The target is a TusE/DsrC/DsvC family sulfur relay protein from Pseudomonadota.

Target sequence: MSEARATADTLLIEGTEYRLDQGGYLLDSSCWTKGFAEAMAVKESLQLNPEHWQLIEFARNHYFRYDDTPAMRVLVKWTRKQFGNENGNSRYLYRLFPEGPGKQLSLLAGLPKPVSCI

Starting nanobody, numbered sequentially along the chain: QVQLVESGGGSVQAGGSLRLSCAASGKGISSMFIGWFRQAPGKEREGVAALSWITGITYYADSVKGRFTVSLDNAKNTVYLQMNSLKPEDTALYYCAAAPVFDGGEIRPEEFDYWGQGTQVTVSA

Modelled complex:
């Protein structure tokens, strides 16, 4: 028996309609815009800085290349390479995304709900 | 669909400057990487410069570093290539291209999905 595919919510930004799943994740990642990310940042009480945008870009690159959202281990490794060894840890990522790096990054980047793996 | 239209090509003498424009439109354009490529007669198409629409980070081939600058005007959805200190070896057909994915390495044409028609740049000795 199939579950109801929830297009339960729609986010309207400047006349553009974005369809969200039941968890609030963007259903069609190809419809993503920077404006969507900015609206989601407001909902998440985040002020996006250059590091946020680079992580959003990385997550989107990863998703479109591998058809999967980056796991925490992948994020940490990339962050260490990009932002230096002292920032290459989960503590730094939680500073950028206090409610959970995987969750908030996927929300901002218009990607599906992340699947945890090690 | 992404559409790219180049303009601003022309003829200049060595040491001169030109600015190329790439008018970009289409679904998802503001999440893409925009690249500039060139192809001289008898040579393969080569990457010149690239820019992330998301982050604004720019990339350059070694042959043009310090002479060329890529920039973005978000209000006009237009990417520019400012070419200074032009040399005869810069003579080529210049293309604008777009890709959803670019990892910041060598700017390779096979990584780009959408292409403009090209604009000719000719640099006289």
């Amino acid at each position: 028996m199939s579950e109801a595919r929830a297009t339960a919510d729609t986010l309207l930004i400047e006349g553009t309609e974005y369809r969200l799943d039941q968890g609030g994740y963007l259903l069609d990642s190809s419809c993503w815009t920077k404006g969507f990310a900015e609206a989601m940042a407001v909902k998440e009480s985040l002020q996006l800085n250059p590091e946020h945008w680079q992580l959003i870009e990385f997550a989107r690159n990863h998703y479109f290349r591998y058809d999967d959202t980056p796991a925490m281990r992948v994020l940490v490794k990339w962050t260490r390479k990009q932002f230096g060894n002292e920032n290459g840890n989960s503590r730094y990522l939680y500073r950028l995304f206090p409610e959970g790096p995987g969750k908030q990054l996927s929300l901002l980047a218009g990607l599906p709900k992340p699947v945890s793996c090690i | 669909q992404v559409q790219l239209v180049e303009s601003g090509g022309g003829s200049v003498q060595a040491g001169g400057s030109l600015r190329l424009s790439c008018a970009a439109s289409g679904k998802g354009i503001s999440s893409m990487f925009i690249g500039w490529f060139r192809q001289a007669p008898g040579k393969e198409r080569e990457g010149v410069a690239a820019l992330s629409w998301i982050t604004g980070i720019t990339y350059y081939a070694d042959s043009v570093k310090g002479r060329f600058t890529v920039s973005l005007d978000n209000a006009k959805n237009t990417v520019y290539l400012q070419m200074n200190s032009l040399k005869p070896e810069d003579t080529a057909l210049y293309y604008c291209a777009a890709a959803p994915v670019f990892d910041g390495g060598e700017i390779r044409p096979e990584e780009f999905d959408y292409w403009g028609q090209g604009t000719q740049v000719t640099v006289s000795a």

All structures and binding changes described here are computed predictions, not experimental observations.

## Variant 1

With I29→F/V101→W in the nanobody, the modelled interface improves. V101 in CDR3 lies against target N61; tryptophan keeps that contact and reaches target F64 and R65, while nanobody P100 now also meets F64. A broad indole plausibly suits this helical surface of aromatic and long polar side chains. Position 29 in CDR1 makes no lasting contact either way, so W101 is the likelier contributor, though it is not tested alone. This variant becomes the template.

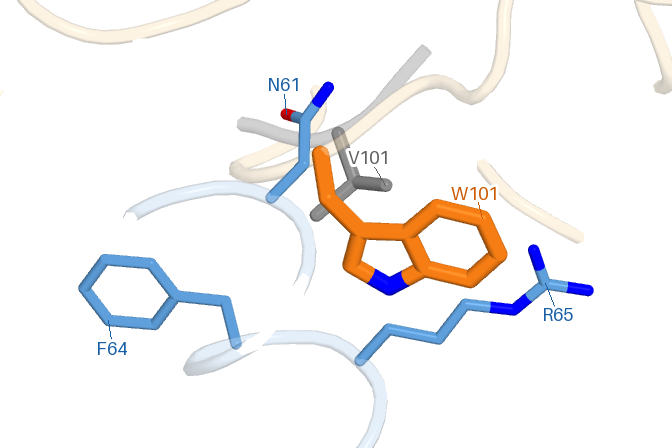
V101→W beside target N61, F64 and R65, with the old side chain gray, the new one orange and target residues blue. Dashes in these pictures mark polar contacts in a single prediction; the text follows the consensus of the predictions, so the two can differ.

## Variant 2

T55→H/F102→Y is predicted to impair binding severely. In the template, CDR2 residue T55 sits against target W53, Q54 and E57 and hydrogen-bonds to E57, while F102 in CDR3 bonds to target N61 through its backbone. The variant has no reliable docked structure. Tyrosine could in principle keep a backbone bond, which casts more suspicion on the bulky histidine.

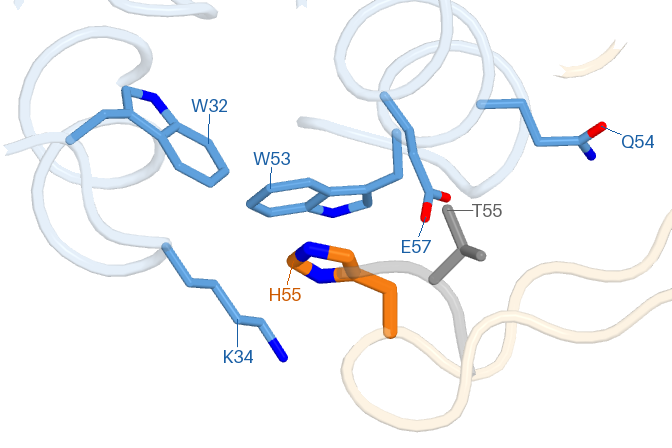
T55→H with target W32, K34, W53, Q54 and E57.

## Variant 3

After I54→Y/P100→S, the modelled interaction gets much weaker. I54 in CDR2 rests on target W32 and makes a backbone hydrogen bond to target K34; P100 in CDR3 touches target F64. With no dependable placement to inspect, I can only suggest that tyrosine is too large, or that serine gives up useful nonpolar contact.

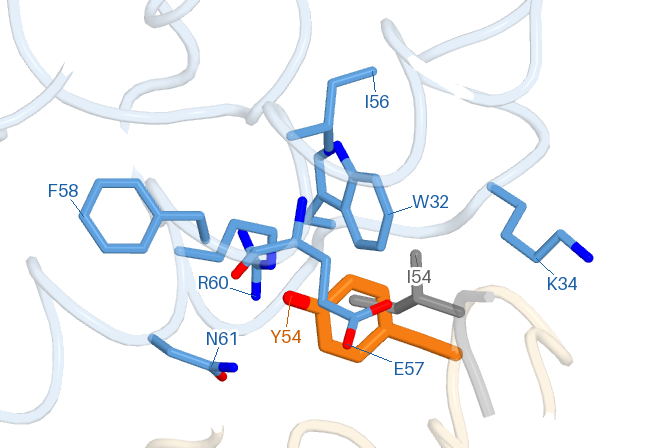
I54→Y with target W32, K34, E57, R60 and nearby residues.

## Variant 4

The pair I54→D/P100→Y makes the modelled interface deteriorate sharply, leaving the docking uncertain. Aspartate would put a negative charge where isoleucine covers target W32, close to the acidic target E57. That looks unfavorable, but exchanging the rigid proline beside target F64 could also matter.

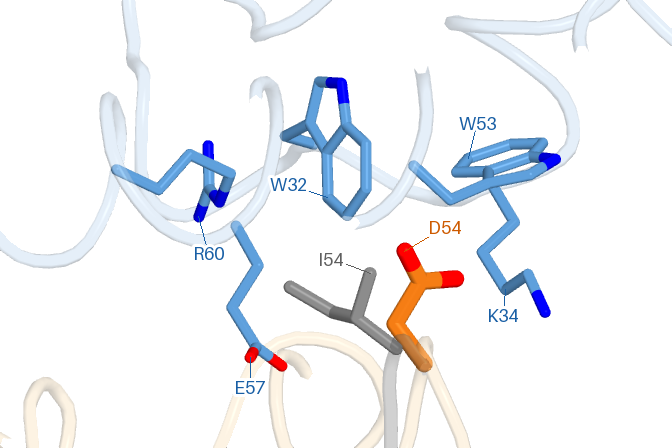
I54→D, superimposed on the template's pose, with target W32, K34, W53, E57 and R60.

## Variant 5

I54→T/P100→V also gives a far weaker modelled interaction, without a settled binding mode. Threonine is branched like isoleucine but smaller and more polar, so it may cover target W32 poorly. Valine could still offer target F64 a nonpolar surface, though it lacks proline's backbone restraint. The two effects cannot be separated.

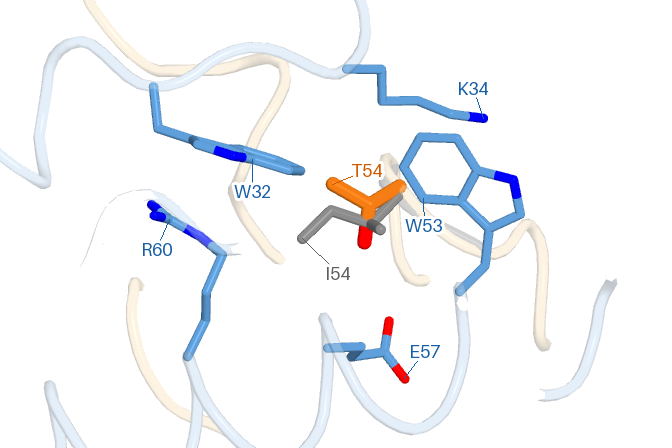
I54→T, overlaid on the template's pose, with target W32, K34, W53, E57 and R60.

## Variant 6

Combining T55→G/W101→E is predicted to impair binding heavily, and no convincing complex forms. Glycine removes the side chain lying against target W53, Q54 and E57. Glutamate removes the ring that spans target N61, F64 and R65, and any attraction to R65 appears insufficient to rescue the pair.

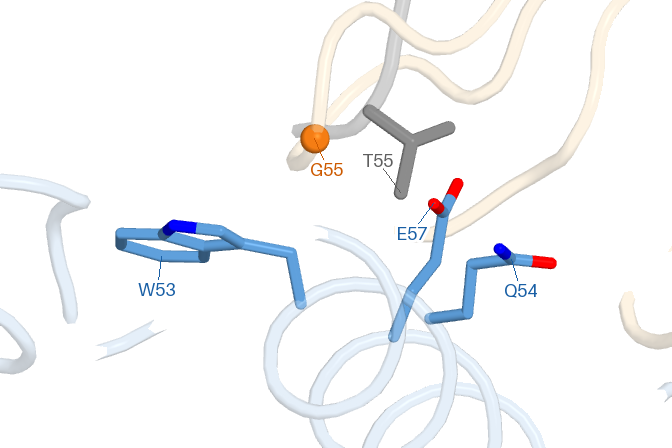
T55→G with target W53, Q54 and E57.

## Variant 7

With G28→S/S31→F in CDR1, the modelled interface deteriorates greatly. The nanobody shifts: F31 makes no sustained contact where S31 met target W32, and nanobody K27 loses its salt bridge to target D28. S28 only grazes target S30 and C31. New contacts, nanobody S30 with target S30 and nanobody I54 with target W53, do not compensate. Either the large ring or the loss of glycine's flexibility may displace the loop.

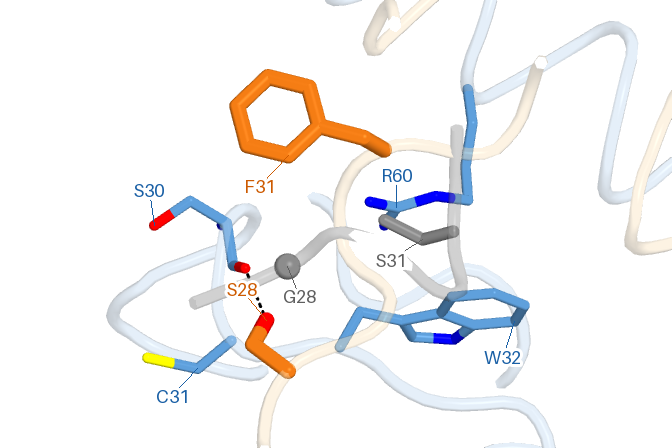
G28→S/S31→F with target S30, C31, W32 and R60.

## Variant 8

The modelled interaction of K27→S/T55→Y is far weaker than the template's. K27 in CDR1 forms the salt bridge to target D28, hydrogen-bonds to target S30 and lies against target C31. Serine has neither its charge nor its reach, and tyrosine may crowd the target helix where T55 fits. The model finds no trustworthy arrangement that would distinguish these explanations.

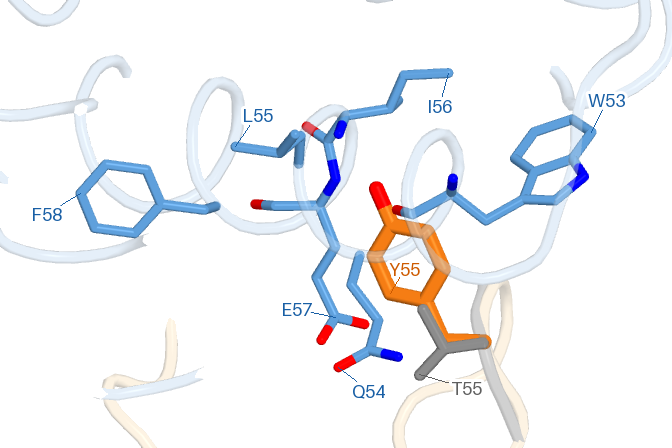
T55→Y, placed on the template's pose, with target W53 through F58.

## Variant 9

Introducing K27→I/S52→T is predicted to impair binding severely, and the nanobody's position becomes uncertain. Isoleucine cannot reproduce lysine's polar bonds to target D28 and S30. S52 in CDR2 hydrogen-bonds to target E57; threonine retains a hydroxyl, but its extra methyl group may be hard to accommodate.

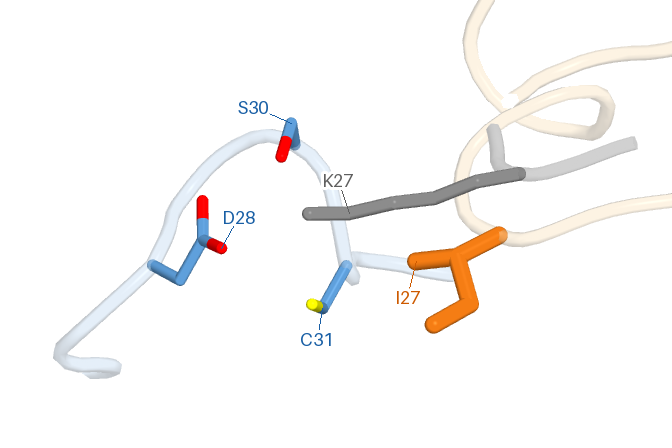
K27→I with target D28, S30 and C31.

## Variant 10

T55→S/F102→G causes the modelled interface to deteriorate drastically, with no well-defined docking. Serine keeps the hydroxyl that could bond to target E57 but loses a methyl group for packing. Glycine may loosen the stretch of CDR3 backbone that bonds to target N61. A hydroxyl at 55 is not enough in this combination.

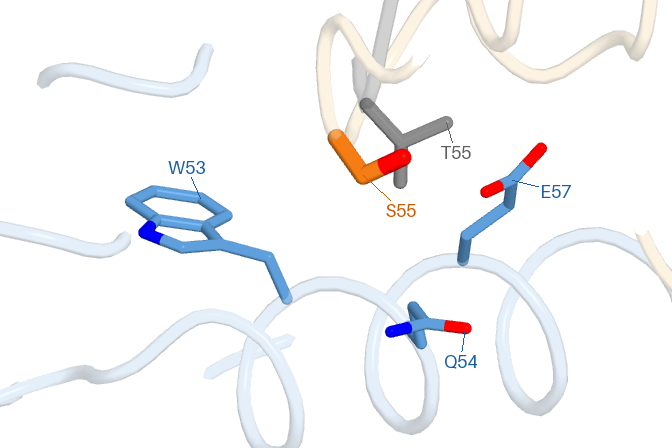
T55→S with target W53, Q54 and E57.

## Variant 11

F33→W/P100→R is predicted to improve binding. F33 in CDR1 lies against target E57 and N61; tryptophan stays on E57 and adds a hydrogen bond to N61, which its indole NH can donate and phenylalanine cannot. R100 retains proline's contact with target F64, so proline is not indispensable. The new bond is an attractive explanation, but arginine may contribute too. Both replacements enter the template.

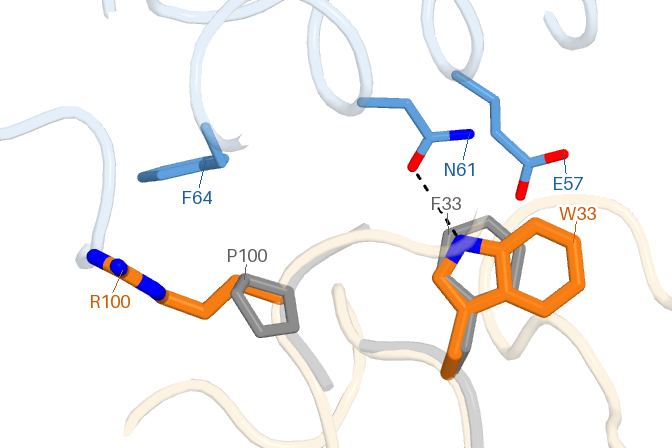
F33→W/P100→R with target E57, N61 and F64.

## Variant 12

With S31→G/S52→R, the modelled interaction gets much weaker and no credible complex emerges. The template's serines touch target W32 and hydrogen-bond to target E57, respectively. Arginine might seem a natural partner for that glutamate, but a salt bridge needs room, and its long side chain may not fit.

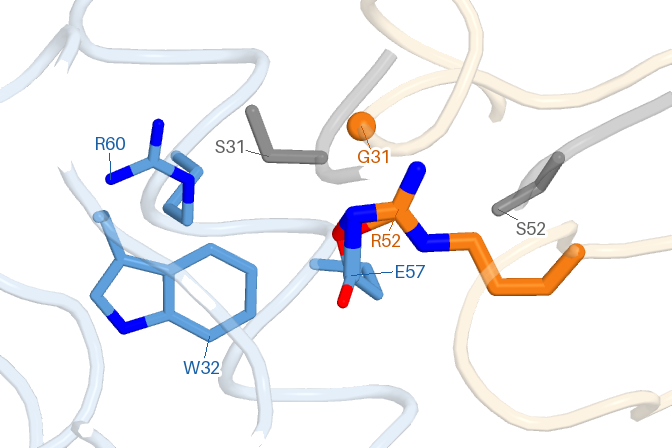
S31→G/S52→R with target W32, E57 and R60.

## Variant 13

For S31→G/S52→G, the modelled interface improves. G31 only brushes target W32 and R60, and G52 gives up serine's hydrogen bond, scarcely meeting target E57. Nanobody I57 also leaves target Q54. In exchange, nanobody W33 packs against target N61 and T55 gains a backbone hydrogen bond to target E57, suggesting that removing side chains lets the neighbors settle closer.

This differs from variant 12 only at 52, so arginine accounts for the gap between them. The gain over the template could come from either glycine, and both are carried forward.

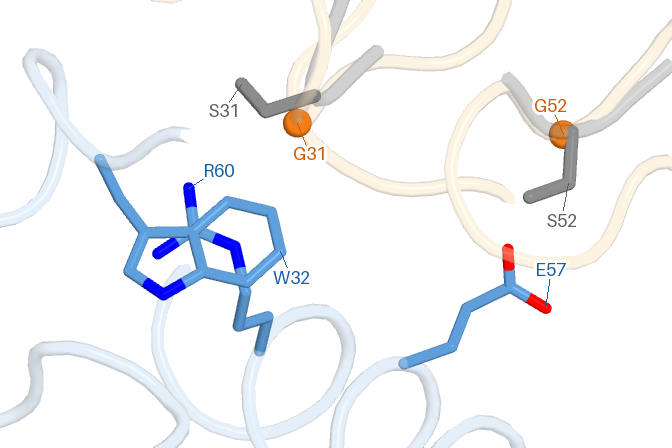
S31→G/S52→G with target W32, E57 and R60.

## Variant 14

I54→V/F102→I is predicted to impair binding. V54 keeps isoleucine's contacts with target W32, E57 and K34, adding packing on W53 and a backbone bond to E57. I102 preserves the backbone bond to target N61. Elsewhere, however, nanobody K27 leaves target C31 and W33 stops packing on N61. Local gains may come at the expense of the fit across CDR1.

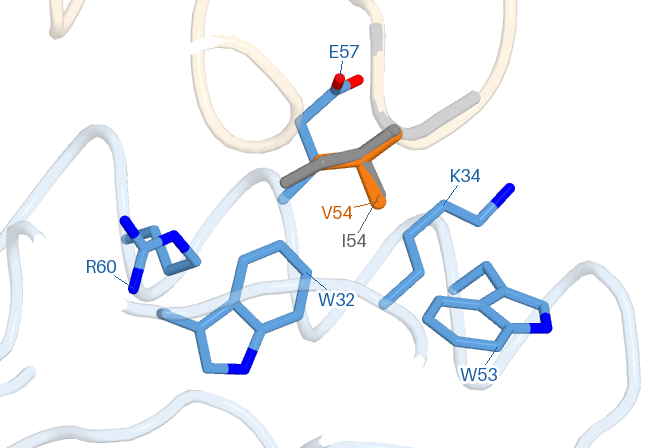
I54→V with target W32, K34, W53, E57 and R60.

## Variant 15

After S30→R/W101→S, the modelled interface deteriorates severely and cannot be placed reliably. Nanobody S30 in CDR1 only skims target W32, T33 and K34, and arginine would bring bulk and positive charge near that lysine. Serine at 101 cannot cover target N61, F64 and R65 as tryptophan does. That loss is consistent with variants 1 and 6, though again not isolated.

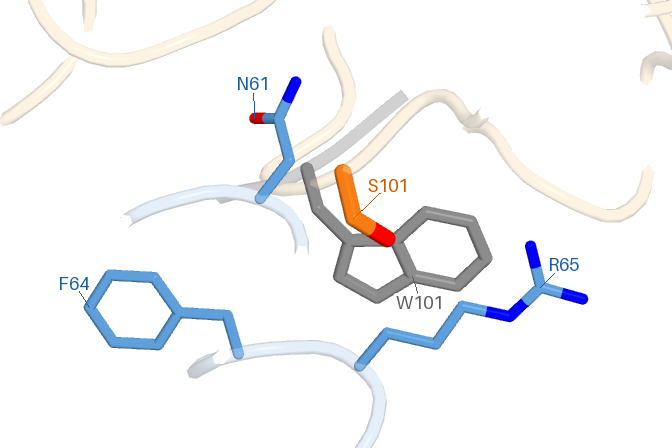
W101→S with target N61, F64 and R65.

## Variant 16

K27→I/S30→T leaves the modelled interaction essentially unchanged, and the template is retained. By now K27 simply rests on target C31, without its earlier salt bridge, and isoleucine does the same. T30, like serine, lightly touches target W32, T33 and K34. This tolerance points toward S52→T as the problem in variant 9, although lysine had more to lose in that template.

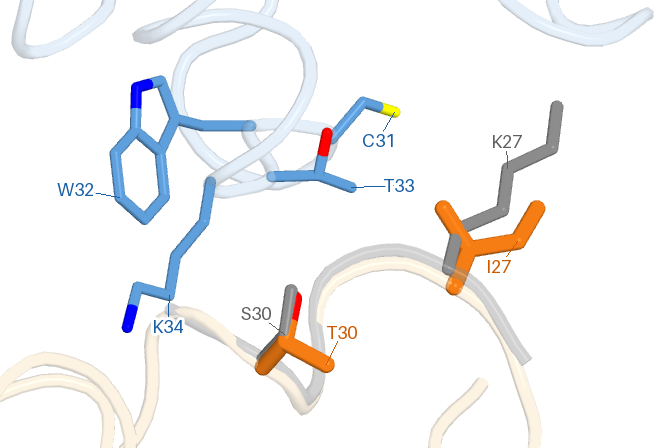
K27→I/S30→T with target C31, W32, T33 and K34.

## Variant 17

With G52→H/R100→W, the modelled interaction gets far weaker, and the binding mode is unresolved. Histidine adds a ring where glycine lies close to target E57, echoing the crowding suspected with threonine and arginine. Tryptophan replaces a flexible arginine against target F64 with a rigid ring that may also fit badly.

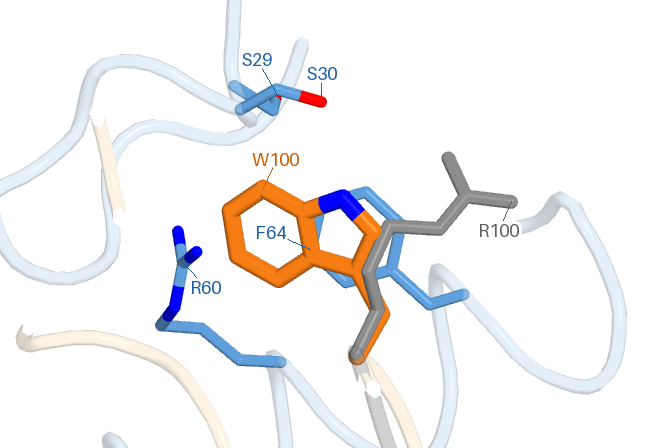
R100→W, superimposed on the template's pose, with target S29, S30, R60 and F64.

## What the target favors

The best design is variant 13, carrying I29→F/S31→G/F33→W/S52→G/P100→R/V101→W. Its interface is confidently modelled, and it is predicted to bind far better than the starting nanobody.

Final sequence: QVQLVESGGGSVQAGGSLRLSCAASGKGFSGMWIGWFRQAPGKEREGVAALGWITGITYYADSVKGRFTVSLDNAKNTVYLQMNSLKPEDTALYYCAAARWFDGGEIRPEEFDYWGQGTQVTVSA

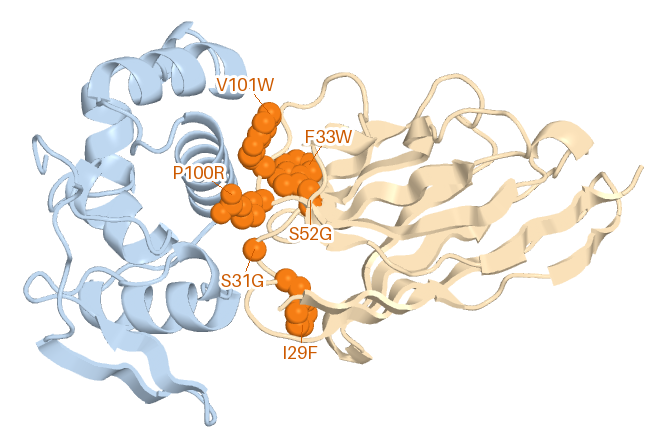
The final complex, with the target pale blue, the nanobody pale orange and side chains that differ from the start as orange spheres.

The predictions favor a nanobody fitted closely along the target helix from W53 to R65. Tryptophan at nanobody position 33 packs on target E57 and N61 and hydrogen-bonds to N61, while tryptophan at 101 covers N61, F64 and R65. Around it, nanobody R100 meets target F64, the F102 backbone bonds to N61, and D103 forms a salt bridge with R65.

In CDR2, the models prefer hydrophobic isoleucine at 54, against target W32 with its backbone bonded to K34, and threonine at 55, combining compact packing with hydrogen bonds to target E57. Glycines at nanobody 31 and 52 appear to allow a close approach, while position 27 accepts lysine or isoleucine against target C31.

The predictions argue against bulk at 31 or 52, even with a complementary charge at 52, against small or acidic residues at 101, and against disturbing I54 or T55. Because replacements came in pairs, most of these preferences remain inferences, with glycine over arginine at 52 the most directly supported.